# Substitutions in a minibinder against a LysR family regulator

A tryptophan offers its broad indole ring from a helix of the target, a LysR family transcriptional regulator. The site around it includes a tyrosine, leucines, lysines and a stretch of strand. Here we compare variants of a 67-residue minibinder that faces this site with two helices. All structures and outcomes are computed predictions, with no affinity measurement behind them.

Target sequence: MDKNQKQKIISFMKELLNSNEKLDCGSAFKIAKKFNVDIEKIGQLANENNIKIDNCELGQFGHLDFEKAKIEVLKSIEPSLDQKRRIFCQDARDIAKEGCGLKSMRSALKAYKIDVKYCKLGCFKEKKGKKFIVRTKTWIENADGDLLFGKGKTELLELIGQTGSLLHASKLMGINYKKAWMHLQILQKNSQEILVSTRQGRSKQSGTKLTPRAIELMENYSILQKDIEEYANKRFKELFLKEKK

Starting binder sequence: DDDLTPFERQILAQLEEALEYFEENGATAEDYEQFLDHAEHLIENYPNIAREVRRIARRLRRRFGLD

Each round modifies the best design so far, called the reference, and is judged against it.

## Round 1: Q14E

Problem: What happens when binder Gln14, in helix 1, becomes glutamate?

Solution: Predicted affinity increases, and Q14E is carried forward. Glu14 keeps the hydrogen bond to target Trp181 and the packing against Thr198, but loses a backbone hydrogen bond with Tyr177. Binder Gln34 and Phe35 gain contacts with target Tyr177, and binder Asp37 settles against target Lys178. The benefit may come from this closer fit of helix 2, or from adding negative charge near a lysine-bearing surface.

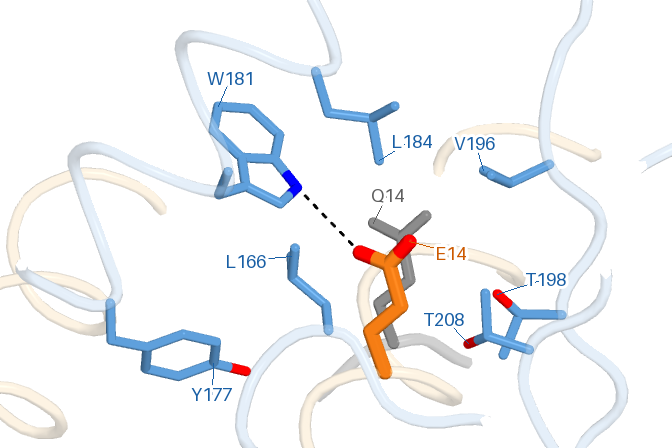
Q14E near target Tyr177, Trp181 and Thr198, with the old side chain gray, the new one orange and target residues blue. Here and below, any dashes link polar atoms that lie close in one sampled model; only those that persist from model to model count as bonds in the text.

## Round 2: F7Y

Problem: F7Y adds a hydroxyl to a ring in binder helix 1. What follows?

Solution: Predicted affinity decreases sharply, so the reference stands. Phe7 rests against target Trp181 and Gln185 in the starting model, whereas the variant cannot be placed reliably. The hydroxyl may be hard to accommodate, though no dependable structure shows why.

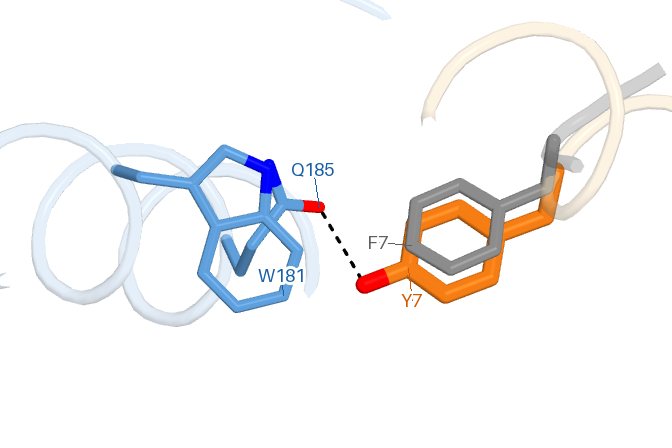
F7Y beside target Trp181 and Gln185.

## Round 3: E20R

Problem: How does the binder respond to E20R, a charge reversal in helix 1?

Solution: Its predicted affinity increases, making this the new reference. Glu20 only grazes target Gly201 and Arg202, while Arg20 hydrogen-bonds to the Gly201 backbone and lies against Arg202. Those contacts, or the removal of the acid, apparently outweigh having like charges close together.

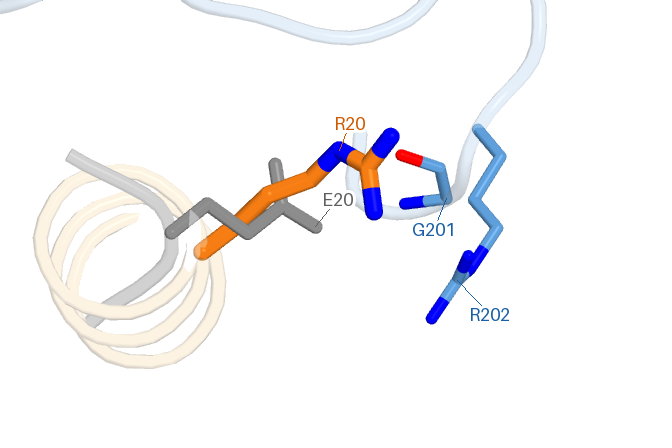
E20R beside target Gly201 and Arg202.

## Round 4: E14Q

Problem: With Arg20 in place, what does returning binder Glu14 to glutamine do?

Solution: Predicted affinity decreases, and Glu14 stays. In the current reference, Glu14 simply touches target Thr198. Gln14 adds hydrogen bonds with target Tyr177, Trp181 and Thr198, yet binder Gln10 loses a hydrogen bond to Thr198 and binder Asp37 loses its packing against target Lys178. The result agrees with round 1: richer hydrogen bonding at one position need not improve the whole design.

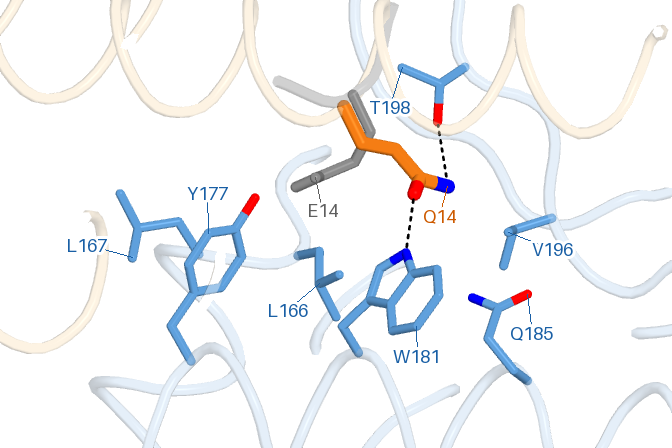
E14Q among target Tyr177, Trp181 and Thr198.

## Round 5: L12Q and F22L

Problem: In binder helix 1, L12Q adds polarity and F22L replaces a ring with a branched chain. What is their joint effect?

Solution: Together they increase predicted affinity, and both are kept. Leu12 has no consistent target contact, and Gln12 merely brushes target Gln200. Leu22 meets target Leu167 as Phe22 does. Elsewhere, binder Ala13 and Leu15 gain packing against target Gln200 and Tyr177, respectively, while some contacts lapse, including binder Phe7 with target Trp181. Helix 1 may be settling differently, but neither substitution can be credited alone.

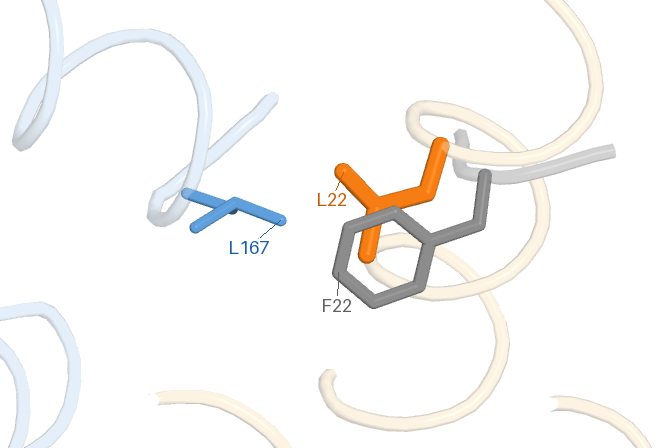
F22L beside target Leu167.

## Round 6: F7T and E14L

Problem: What comes of pairing a smaller side chain, F7T, with a nonpolar one, E14L, in binder helix 1?

Solution: A large decrease in predicted affinity follows, and neither is kept. In the reference, Phe7 touches target Gln185, while Glu14 lies against target Leu166, Tyr177 and Thr198 and hydrogen-bonds to Tyr177. The variant has no trustworthy bound arrangement. Losing the ring, the carboxylate or both could be responsible.

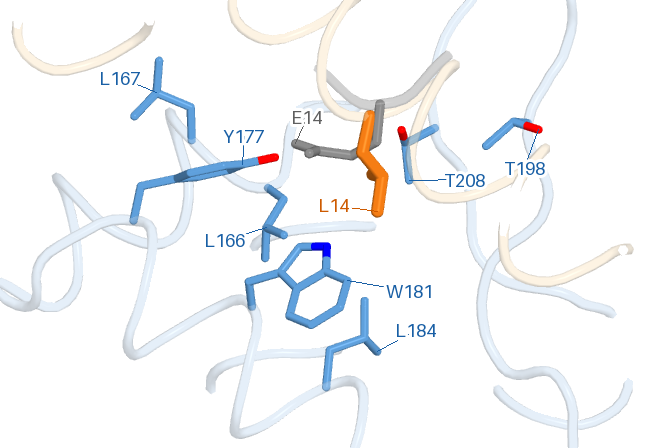
E14L among target Leu166, Tyr177, Trp181 and Thr198.

## Round 7: F7I and A18W

Problem: F7I removes an aromatic side chain from binder helix 1, and A18W adds one farther along. How does the pair fare?

Solution: Predicted affinity decreases greatly, leaving the reference unchanged. Ile7 scarcely reaches target Gln185. Trp18 contacts target Leu167 and Tyr177, as Ala18 does, but binder Glu14 shifts its hydrogen bond from Tyr177 to Trp181, and binder Gln10 loses its bond to the target Thr198 backbone. The bulky indole may displace the helix, although its effect cannot be separated from that of F7I.

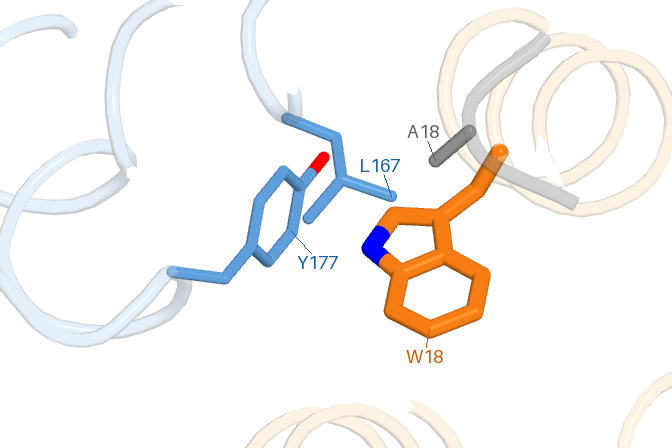
A18W beside target Leu167 and Tyr177.

## Round 8: E17N and Y46F

Problem: E17N removes a charge from binder helix 1, and Y46F removes a hydroxyl from a binder loop. What results?

Solution: Predicted affinity increases, and both enter the reference. Asn17 retains the packing of Glu17 against target Thr198 and Gly207 and adds hydrogen bonds to Thr208 and the Gly164 backbone. Phe46, like Tyr46, leans on target Trp181. A shorter, neutral residue may suit position 17, but Y46F could also account for the gain.

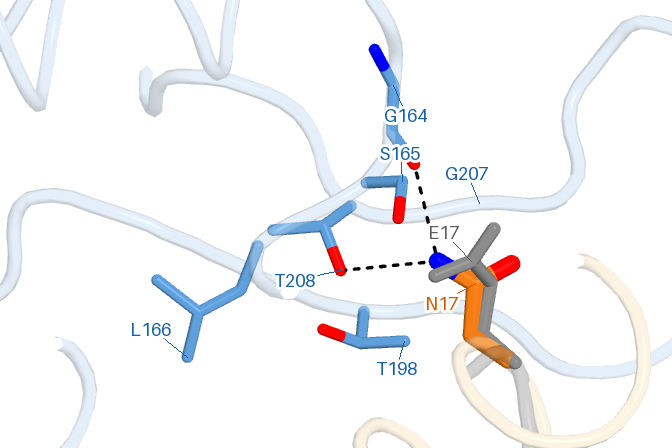
E17N among target Gly164, Thr198, Gly207 and Thr208.

## Round 9: Y21S and D31Q

Problem: What happens with Y21S in binder helix 1 and D31Q in helix 2?

Solution: The pair decreases predicted affinity steeply and is dropped. In the reference, Tyr21 covers target Leu167 and His168, and Asp31 forms a salt bridge with target Lys171. Serine cannot span the same surface, and glutamine has no charge to pair. Either loss might explain why the variant finds no convincing placement.

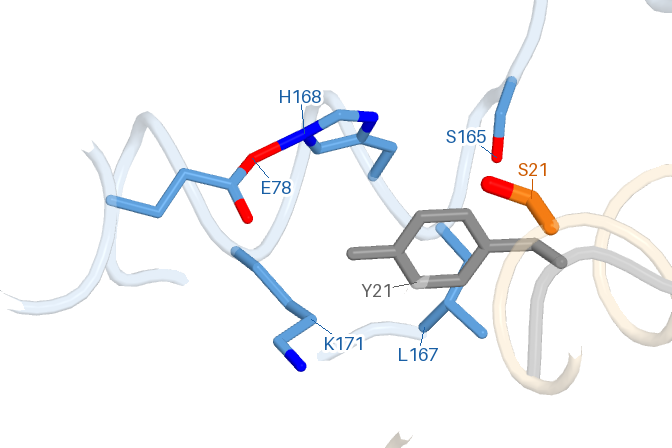
Y21S, overlaid on the earlier design's pose, near target Leu167, His168 and Lys171.

## Round 10: Q10L

Problem: How does leucine compare with Gln10 in binder helix 1?

Solution: With Q10L, predicted affinity decreases, so Gln10 remains. Glutamine touches target Ser197 and hydrogen-bonds to the Thr198 backbone. Leucine lies against both residues, but its side chain cannot form that bond. This strand seems to prefer a polar partner for its backbone.

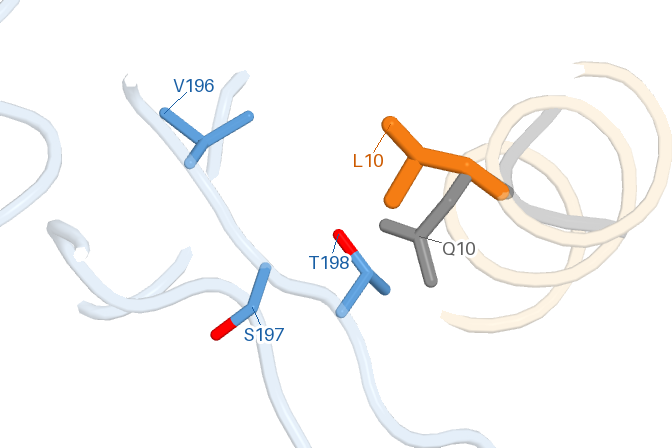
Q10L beside target Val196, Ser197 and Thr198.

## Round 11: Q34E

Problem: Q34E turns an amide into an acid in binder helix 2. What is the effect?

Solution: Predicted affinity is essentially unchanged, and the reference keeps Gln34. Either residue contacts target Asn176 and hydrogen-bonds to the Tyr177 backbone, which probably explains the tie. Binder Asp31 loses its packing against target Lys171 without an evident net cost.

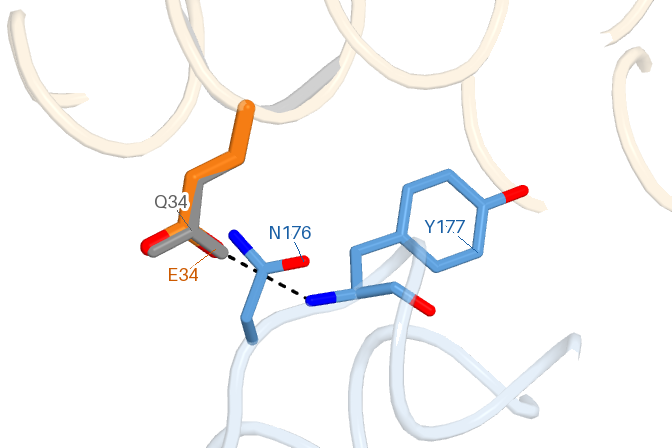
Q34E beside target Asn176 and Tyr177.

## Round 12: Y21N and D37Q

Problem: Y21N and D37Q place amides in binder helices 1 and 2. How does the design respond?

Solution: Predicted affinity decreases by a wide margin, and both are set aside. The substitutions remove the ring that lies on target Leu167 and His168 and the charge that pairs with target Lys178. No reliable complex emerges. Rounds 9 and 12 both suggest that Tyr21 matters, but each also removes a salt bridge, so the cause remains unresolved.

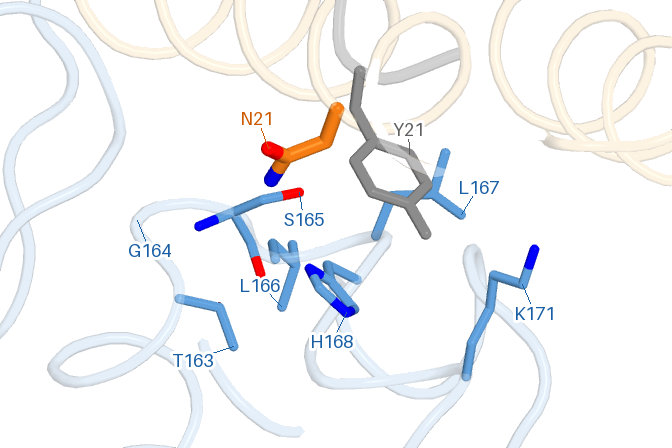
Y21N, overlaid on the earlier design's pose, near target Ser165, Leu167 and His168.

## Round 13: A18L

Problem: What does A18L, a larger nonpolar side chain in binder helix 1, do by itself?

Solution: It causes a large decrease in predicted affinity, and Ala18 stays. The alanine methyl fits against target Leu167 and Tyr177, whereas the leucine variant cannot be positioned with confidence. Limited room is the likely explanation, and it also fits the result for the pair containing A18W.

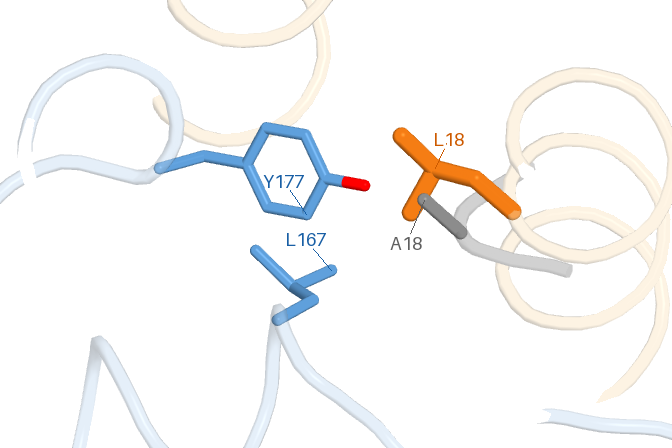
A18L beside target Leu167 and Tyr177.

## Round 14: N17S

Problem: What follows when Asn17 in binder helix 1 is shortened to serine?

Solution: Predicted affinity holds about level, and Asn17 is retained. Ser17 only skims target Gly164, Thr198, Gly207 and Thr208, without the hydrogen bonds of asparagine. Those bonds therefore seem dispensable, and the gain in round 8 may owe more to removing Glu17 or to Y46F.

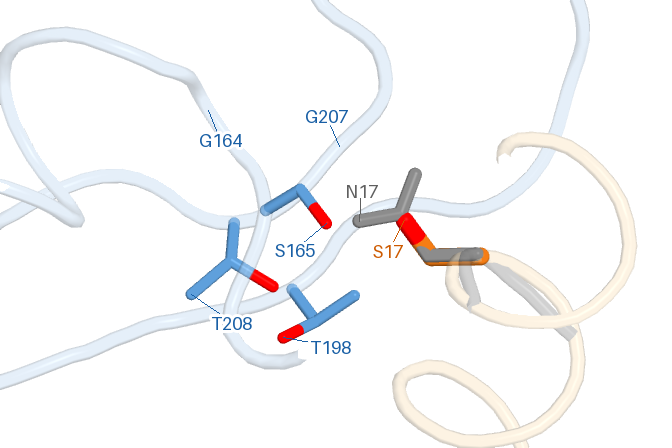
N17S among target Gly164, Thr198, Gly207 and Thr208.

## Round 15: R20Q and N25Y

Problem: In binder helix 1, R20Q removes a charge and N25Y adds a ring. What is the net result?

Solution: There is little change in predicted affinity, and neither is adopted. Gln20 still touches target Arg202, giving up both the Gly201 backbone bond and the like-charge pairing. Tyr25 loses the hydrogen bond and packing that Asn25 has with target Lys75. Relief of repulsion may offset these losses, or the contacts may contribute little.

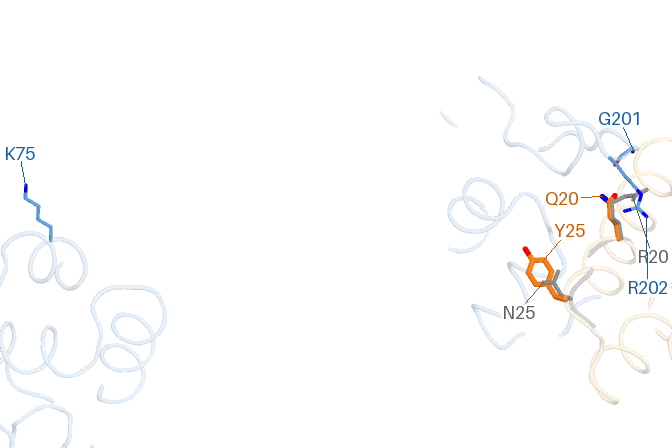
R20Q and N25Y with target Lys75, Gly201 and Arg202.

## The resulting design

The best design is the reference from round 8, carrying L12Q, Q14E, E17N, E20R, F22L and Y46F. Its predicted affinity is far higher than that of the starting binder, and its interface is modelled with confidence.

Final binder sequence: DDDLTPFERQIQAELENALRYLEENGATAEDYEQFLDHAEHLIENFPNIAREVRRIARRLRRRFGLD

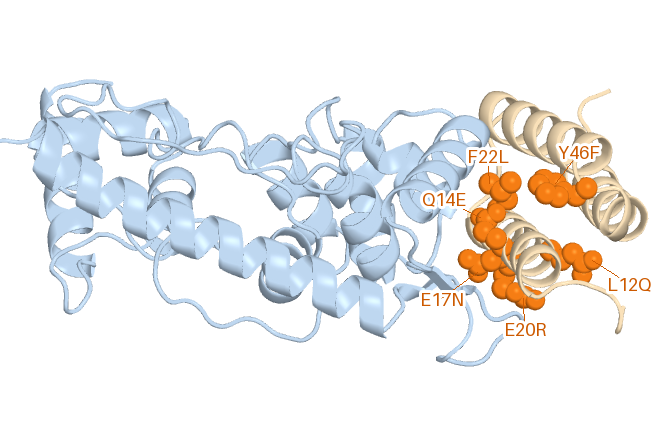
The whole final complex, with the target pale blue, the binder pale orange and side chains that differ from the start as orange spheres.

## What this target wants from a binder

Along binder helix 1, the predictions favor phenylalanine at position 7 near target Gln185, glutamine at 10 for the Thr198 backbone, glutamate at 14 beside Tyr177, and a small alanine at 18 against Leu167 and Tyr177. Arginine is preferred to glutamate at binder position 20, and either asparagine or serine serves at 17.

Paired substitutions suggest keeping binder Tyr21 over target Leu167 and His168, and binder Asp31 and Asp37 opposite target Lys171 and Lys178. Binder position 34 accepts glutamine or glutamate. In the final model, binder Ile11, His38, His41, Leu42 and Phe46 surround target Trp181 with nonpolar and ring surfaces, though none is tested alone.

The predictions argue against bulk at binder position 18, tyrosine at 7, leucine at 10, glutamine at 14, and removing the Tyr21 ring together with either salt bridge.